# Designing a nanobody against a DUF1858 protein

The target is a DUF1858 domain-containing protein from Aquificota, possibly a single domain of it: MVKMRITEDIKVFHLLEEYPESEEVVRKYFAYFYQNRLVDIALKRLSIKGAFNVLDIPQEKREQFFRELYEKLNLEMPRNNNIE

The starting nanobody, numbered sequentially along its chain, is: QVQLVESGGGSVQAGGSLRLSCAASGTDLYDYYIGWFRQAPGKEREGVAALRGATTITYYADSVKGRFTVSLDNAKNTVYLQMNSLKPEDTALYYCAATSDYIRYPLRPENYNYWGQGTQVTVSA

The predicted pose of the binder on its target:
């Protein structure tokens, strides 16, 4: 099931390519890019961390993003810092 | 209401090329997965290629990788399947399909809600 380590340093495009179903969570947190039809441009270049920074996403929501992402992908989070 | 109309099917010799078109009406395909599926006589319908409109990410069955290319023309709201280096094994009724759901396996036909009527592709030896 798990093929790659999901960390904030991976590109959003790679996440979407490897786990297409992750888009439900990605769209929820990165809605700005969808609303402005910038997804194919912005998310090919931005890591998850980069996208958070562009949208000024607060740390609590960044952590919630990863929790929701792991739940959606049916992955078990490591004990404390599954986000690298 | 979403309607999908395929065109471009026909007969061609092995090694030849065809381009299928799938024109959509009733919605913008940006928020959709759009897939090409095929069914040969006596076989189950199988995924060939798919594209997610918003991301432009594409997916291909192993049997067609390097030979087929799926693409979207947003201005015409039309998805294309360019089929090169055609083989007799590619002979089938080809369908265009779409869904707005978030799906895990874009090449699985059970994930798609809207279907065209199909266009026949026949590849002779």
């Amino acid at each position: 099931m798990v093929k790659m380590r999901i960390t904030e340093d991976i590109k959003v495009f790679h996440l979407l390519e490897e786990y297409p179903e992750s888009e439900e969570v990605v769209r929820k947190y990165f809605a700005y890019f969808y609303q402005n039809r910038l997804v194919d441009i912005a998310l090919k270049r931005l890591s998850i961390k980069g996208a958070f920074n562009v949208l000024d996403i607060p740390q609590e929501k960044r952590e919630q993003f990863f929790r929701e992402l792991y739940e959606k992908l049916n992955l078990e989070m490591p004990r404390n810092n599954n986000i690298e | 209401q979403v309607q999908l109309v395929e065109s471009g099917g026909g007969s061609v010799q092995a090694g030849g090329s065809l381009r299928l078109s799938c024109a959509a009406s009733g919605t913008d395909l940006y928020d959709y997965y759009i897939g090409w599926f095929r069914q040969a006589p006596g076989k189950e319908r199988e995924g060939v290629a798919a594209l997610r409109g918003a991301t432009t990410i594409t997916y291909y069955a192993d049997s067609v990788k390097g030979r087929f290319t799926v693409s979207l023309d947003n201005a015409k709201n039309t998805v294309y399947l360019q089929m090169n280096s055609l083989k007799p094994e590619d002979t089938a009724l080809y369908y265009c399909a779409a869904t707005s759901d978030y799906i895990r396996y874009p090449l699985r036909p059970e994930n798609y809600n809207y279907w065209g009527q199909g266009t026949q592709v026949t590849v002779s030896a």

Every structure and outcome here is a computer prediction of the interface, and none is a laboratory measurement.

## 1. Y33→R/Y102→R

Is this mutant predicted to outperform the starting design in binding the target?

No, it falls far short. Binder Y33 in CDR1 only grazes target P20 and E23, while Y102 in CDR3 rests against the helical glutamates E23 and E24. Arginines look like natural partners for this acidic surface, yet the mutant has no reliable docked position. Either edit could be responsible.

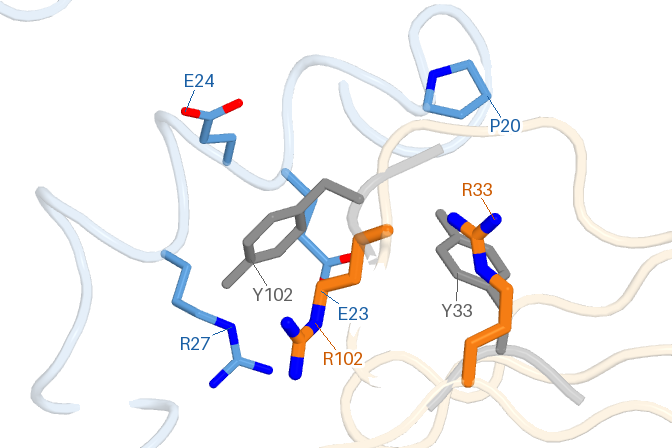
Y33→R/Y102→R near target P20, E23, E24 and R27, with old side chains gray, new ones orange and target residues blue. Only one of the repeated predictions is pictured each time, with dashes for its possible hydrogen bonds; some don't hold up in repeat predictions, and the text doesn't count them.

## 2. Y102→R/R104→I

Is this mutant expected to bind worse than the best design so far, still the starting one?

Yes, worse. Binder R102 forms a salt bridge with target E24 but leaves E23, and I104, also in CDR3, touches target E21 without arginine's salt bridge. Binder Y30 gains a hydrogen bond to the backbone of target Y34. However, binder R52 and T56 lose their packing on target E23 and D40, and I103 loses its backbone hydrogen bond with E21. The new bonds apparently cannot cover these losses.

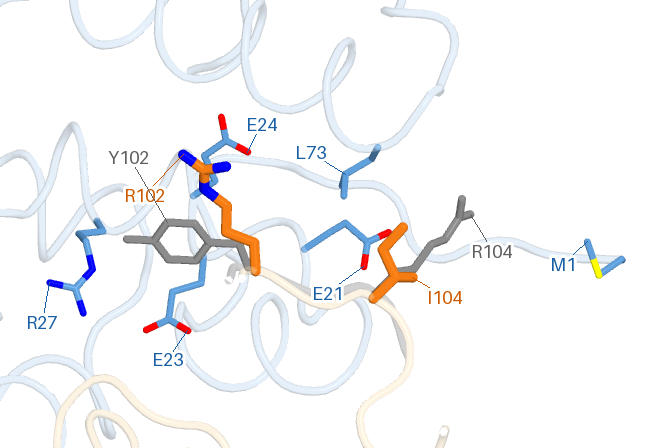
Y102→R/R104→I beside target E21, E23 and E24.

## 3. Y33→T/R52→K

Will these edits let the binder engage the target more strongly in the model?

No, far less strongly. Binder R52 in CDR2 lies against target E23 and forms a salt bridge with it, despite the like charge of target R27 nearby. The mutant finds no convincing fit. Lysine keeps the charge but lacks arginine's flat, branched tip, which may matter, though shrinking binder Y33 could also be the cause.

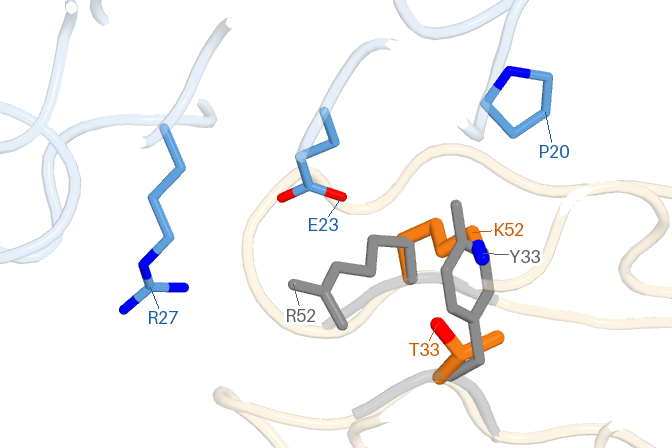
Y33→T/R52→K laid onto the earlier design's pose, near target P20, E23 and R27.

## 4. T55→K/Y102→L

Does the prediction put this mutant ahead of the best design so far?

No, far behind, and its placement is uncertain. Binder T55 in CDR2 sits lightly against target F13, L16, E23, V39 and D40. A long, charged lysine may fit poorly in this partly oily site. Meanwhile, leucine at binder 102 removes the ring that lies on target E23 and E24.

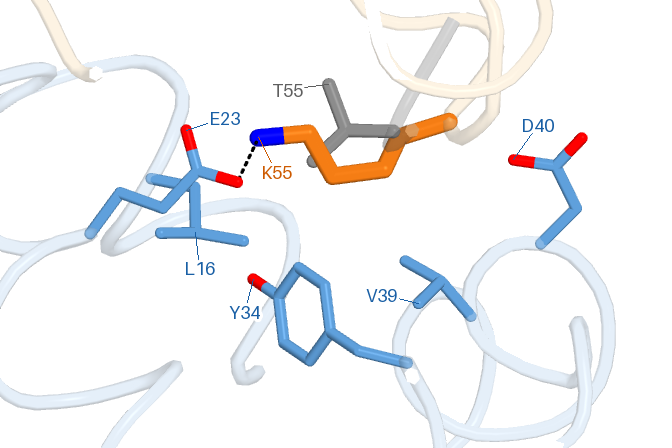
T55→K among target L16, E23, Y34, V39 and D40.

## 5. D31→G/R104→K

Is predicted binding weaker with these edits?

Yes, much weaker, with no dependable docking. Binder D31 in CDR1 forms a salt bridge with target R27, and R104 forms one with target E21. Glycine cannot make the first, and lysine may not reproduce the geometry of the second. Their separate costs are unknown.

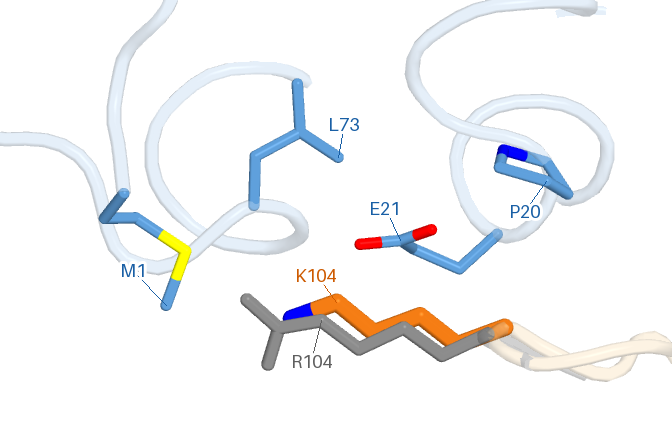
R104→K laid onto the earlier design's pose, near target P20, E21 and L73.

## 6. R52→Y/I57→W

Should this pair tighten binding, according to the model?

No, it weakens it greatly, and the complex cannot be placed with confidence. Tyrosine removes the charge that pairs binder R52 with target E23. Binder I57 in CDR2 nestles against the helical residues F13, L16 and E17 of the target, where tryptophan may be too bulky.

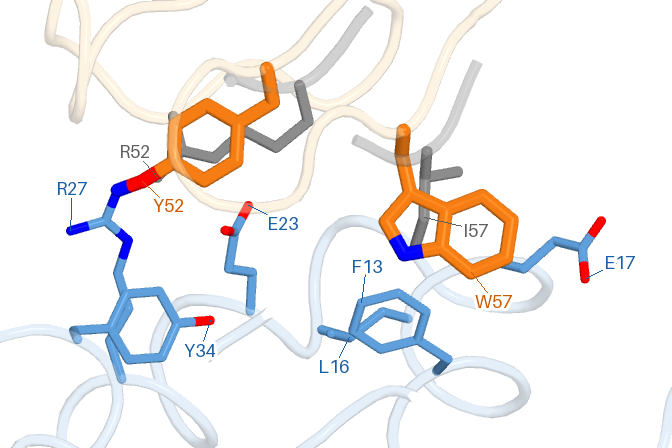
R52→Y/I57→W near target F13, L16, E17, E23 and R27.

## 7. A54→T/I103→W

Is it fair to expect this mutant to outperform the best design so far?

Yes, it is predicted to bind better, and both edits are carried forward. In CDR2, binder T54 keeps alanine's contact with target Y34 and adds a hydrogen bond to target E23. In CDR3, W103 only brushes target P20 and E21, without the backbone hydrogen bond that I103 makes to E21.

Elsewhere, binder T55 settles onto target F13 and R104 onto target Y19, while R52 stops packing against E23. Threonine's hydroxyl is a plausible source of the gain, but neither edit is tested alone.

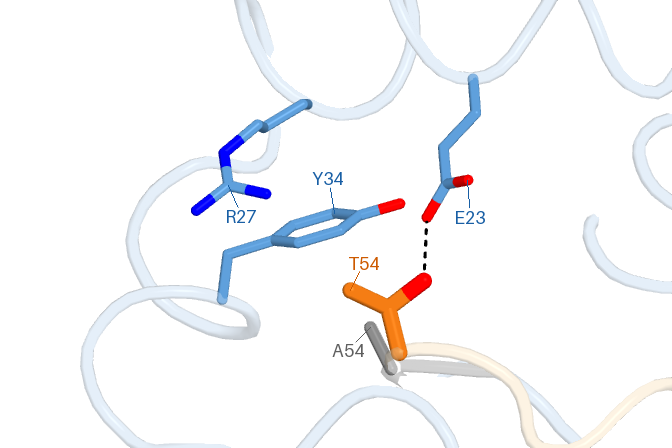
A54→T beside target E23, R27 and Y34.

## 8. I57→T

Is this mutant computed to bind worse than the best design so far, which now carries T54 and W103?

Yes, far worse, with no trustworthy docked position. Threonine is branched like isoleucine but smaller and polar. Since this edit stands alone, it suggests that the hydrophobic bulk of binder I57 against target F13, L16 and E17 is a major support of the interface.

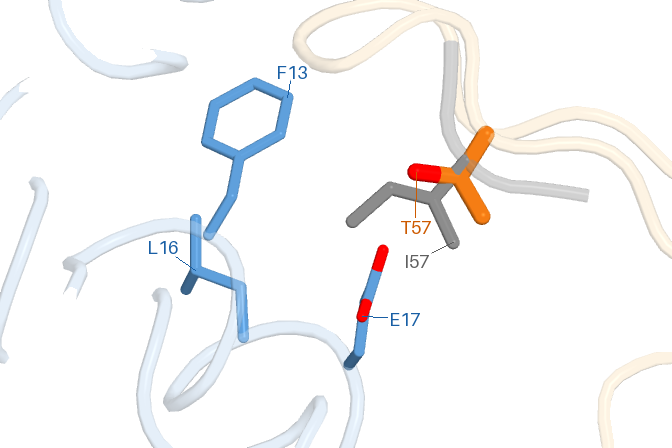
I57→T facing target F13, L16 and E17.

## 9. Y30→D/Y33→G

Will these edits strengthen the predicted interaction?

No, they weaken it sharply and leave the docking unresolved. Binder Y30 in CDR1 leans on R37 in a target loop. Aspartate could pair with that arginine but offers no broad ring for it to lie against. Glycine also strips away binder Y33, which has little contact with target P20 but might support the binder's own loops.

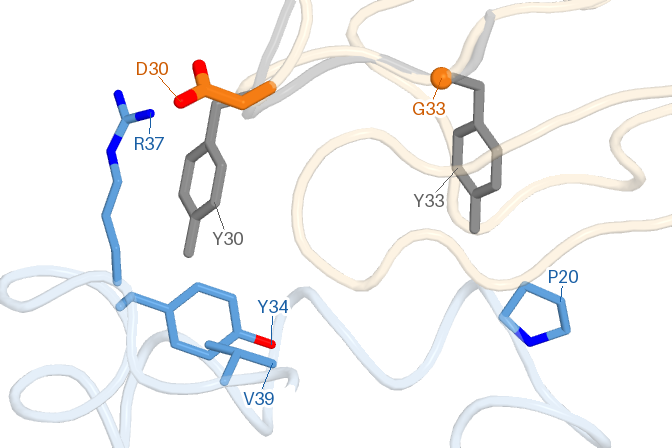
Y30→D/Y33→G laid onto the earlier design's pose, near target P20, Y34, R37 and V39.

## 10. T55→P

Does this mutant beat the best design so far in modelled binding?

No, it does far worse and has no clear placement. Binder T55 now rests on target F13. Proline removes both its hydroxyl and its backbone NH and restricts the chain, so it may distort the CDR2 loop that also holds T54 and I57.

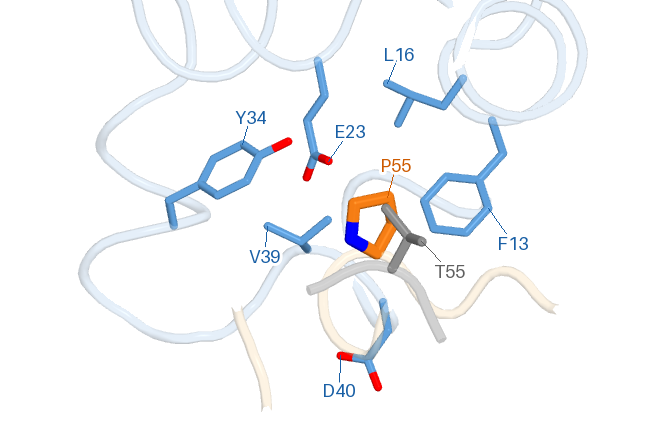
T55→P laid onto the earlier design's pose, near target F13, L16, V39 and D40.

## 11. Y102→H/R104→N

Is this mutant predicted to be the weaker binder?

Yes, by a wide margin. Binder Y102 spans target E21, E23 and E24, whereas the smaller histidine holds no lasting contact. Binder N104 still touches E21 but loses arginine's salt bridge and its contact with target Y19. Together, the shorter side chains seem to loosen CDR3's hold on the acidic patch.

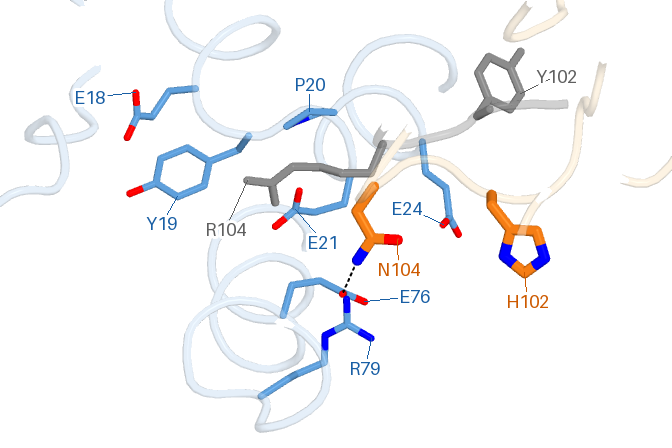
Y102→H/R104→N near target Y19, P20, E21 and E24.

## 12. I57→R/Y102→K

Will the binder hold the target more firmly with these edits, as modelled?

No, far less firmly, and no credible complex emerges. Both new positive charges have target glutamates within reach: E17 for binder 57, and E21, E23 and E24 for binder 102. The edits also replace side chains that fit against those surfaces, so charge matching appears to be a poor substitute for shape here.

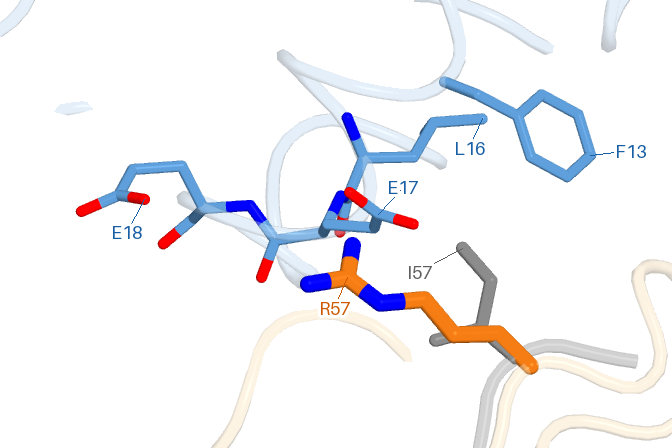
I57→R laid onto the earlier design's pose, near target F13, L16, E17 and E18.

## 13. T54→G

Is this mutant expected to surpass the best design so far?

No, it is far weaker, and its docking is uncertain. Glycine removes the side chain with which binder T54 hydrogen-bonds to target E23 and touches target Y34. The position clearly matters to the prediction. Yet the starting alanine docks without that bond, so lost packing or added loop flexibility probably contributes.

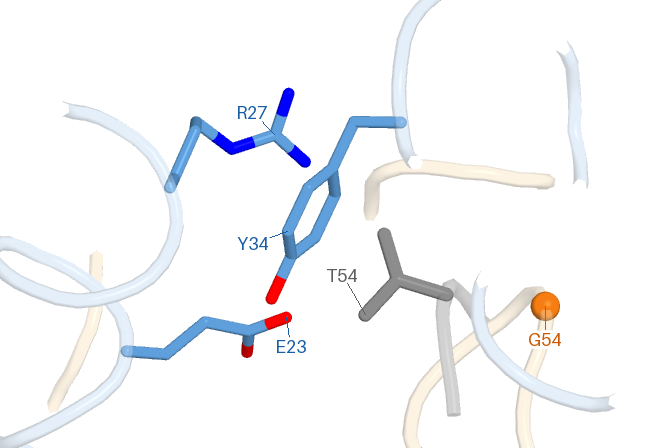
T54→G beside target E23, R27 and Y34.

## 14. Y30→W/T55→A

Does computed binding suffer with this pair?

Yes, severely, and the model cannot settle on a fit. Tryptophan enlarges the binder ring that meets target R37, while alanine trims the side chain touching target F13. Crowding at one site or a gap at the other could explain the result.

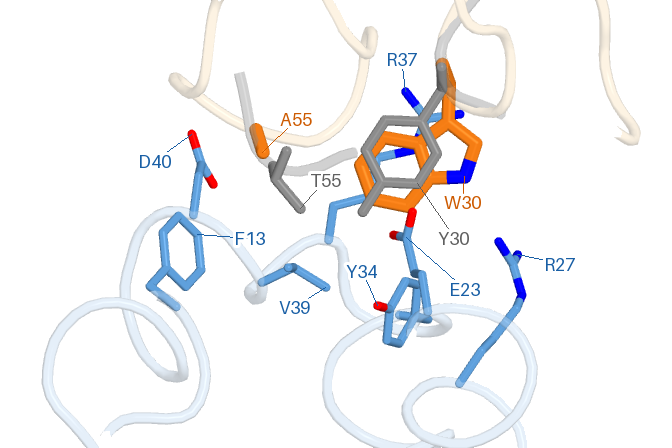
Y30→W/T55→A laid onto the earlier design's pose, near target F13, Y34, R37 and V39.

## 15. T56→R/P106→I

Will these edits let the binder engage the target more strongly in the model?

Yes, more strongly, and both are kept. Binder R56 in CDR2 lies against target D40, as threonine does before it. Its positive charge may suit the aspartate, although no salt bridge appears. Binder P106 in CDR3 touches target P20 in the starting design but has no stable contact by now, and neither does I106. The contacts do not reveal which edit helps.

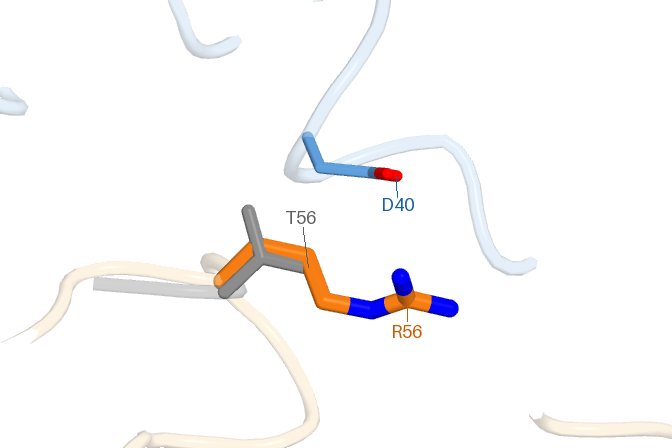
T56→R beside target D40.

## 16. Y30→F/R104→K

Is this mutant predicted to outperform the best design so far, now including R56 and I106?

No, it underperforms. Binder F30 still lies on target R37, but K104 fails to maintain arginine's contacts with target Y19 and E21, including the salt bridge. Binder Y59 also comes off target P20, and Y102 off E23 and E24. This pattern points toward the lysine, though the missing hydroxyl at 30 may contribute.

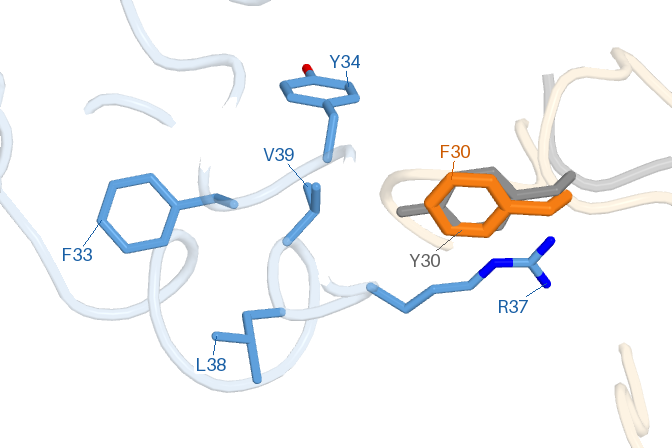
Y30→F near target Y34, R37, L38 and V39.

## 17. Y102→N

Is this mutant worse at binding, by prediction?

Yes, worse. Binder Y102 lies across target E21, E23 and E24, while asparagine only skims these residues and P20. This lone edit suggests that tyrosine's broad ring supplies contact that a small polar group cannot, in line with the losses in every other mutant that replaces it.

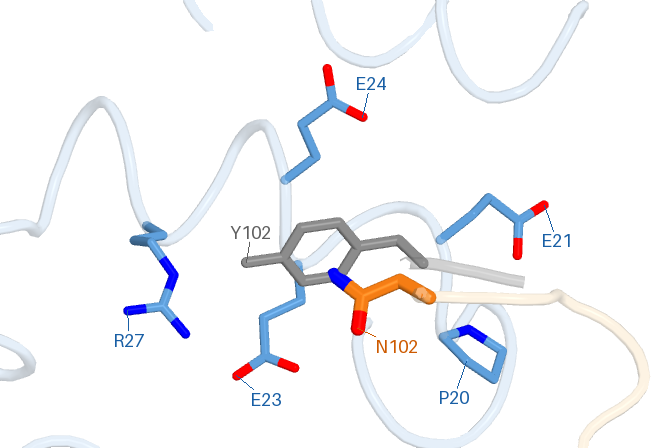
Y102→N near target P20, E21, E23 and E24.

## 18. T55→I

Will this edit give stronger modelled binding?

No, much weaker. Binder I55 keeps the contact with target F13 and extends to L16, V39, L43 and K44. Binder T54 also reaches target V39, and Y59 gains a hydrogen bond to the backbone of target E17, while R56 loses target D40. The added contacts do not explain so large a drop. A larger side chain may shift CDR2, and a wider footprint need not mean a better fit.

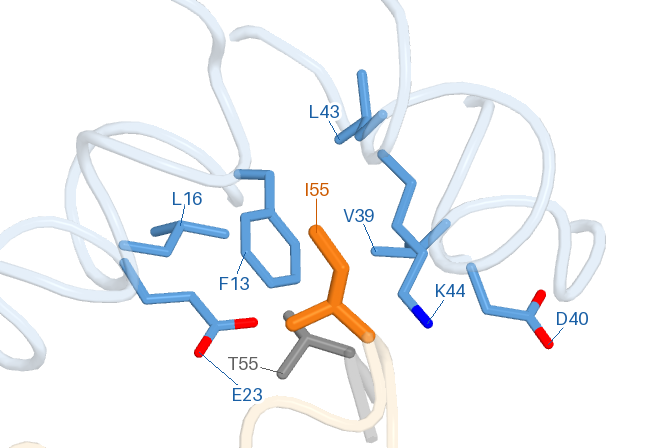
T55→I among target F13, L16, V39, D40, L43 and K44.

## 19. Y33→W

Does this mutant outperform the best design so far in predicted binding?

Yes, it does better and is kept. Binder W33 only grazes target P20, whereas tyrosine grazes both P20 and E23. The new interaction lies elsewhere, a hydrogen bond from binder Y59 in CDR2 to the backbone of target E17. The larger ring may help position neighboring loops, which would fit the poor results of mutants with arginine, threonine or glycine here. That bond also appears with T55→I, so it is no guarantee of improvement.

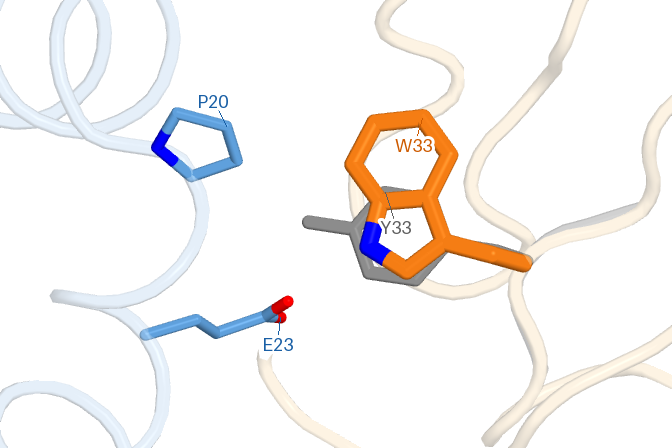
Y33→W near target P20 and E23.

## What does this target want from a binder?

The best design overall carries Y33→W/A54→T/T56→R/I103→W/P106→I. It is predicted to bind far better than the start, with a confidently modelled interface.

Its sequence is: QVQLVESGGGSVQAGGSLRLSCAASGTDLYDYWIGWFRQAPGKEREGVAALRGTTRITYYADSVKGRFTVSLDNAKNTVYLQMNSLKPEDTALYYCAATSDYWRYILRPENYNYWGQGTQVTVSA

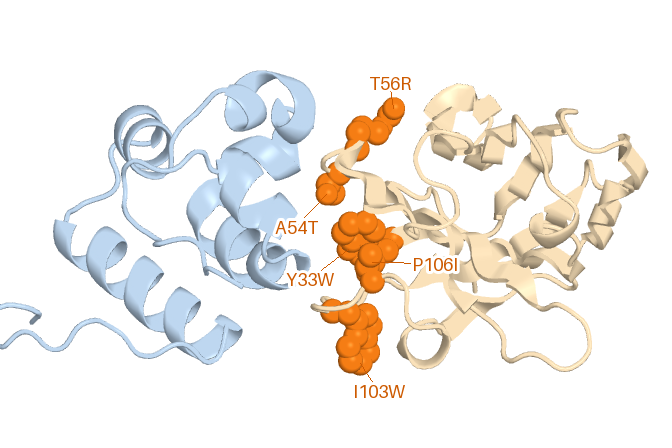
The final complex, with the target pale blue, the binder pale orange and side chains that differ from the start as orange spheres.

The predictions favor a closely fitted CDR2. Binder I57 supplies hydrophobic bulk against target F13, L16 and E17, and a compact threonine at 55 meets F13. Binder T54 touches target Y34 and hydrogen-bonds to E23, which also forms a salt bridge with binder R52. Binder R56 lies against target D40, and Y59 rests on P20 while bonding to the E17 backbone.

In CDR3, they favor tyrosine at 102 across target E21, E23 and E24, and arginine at 104. In the final model, that arginine pairs with target E21, touches Y19 and hydrogen-bonds to the backbone of L73. In CDR1, the favored design keeps aspartates at 28 and 31 opposite target R37 and R27, tyrosine at 30 against R37, and a large aromatic at 33 despite its slight target contact.

The predictions argue against trading well-fitted rings or I57 for charges simply because an opposite charge is near. They also disfavor glycine at 54, proline or isoleucine at 55, and, less certainly because those edits come in pairs, lysine in place of R52 or R104.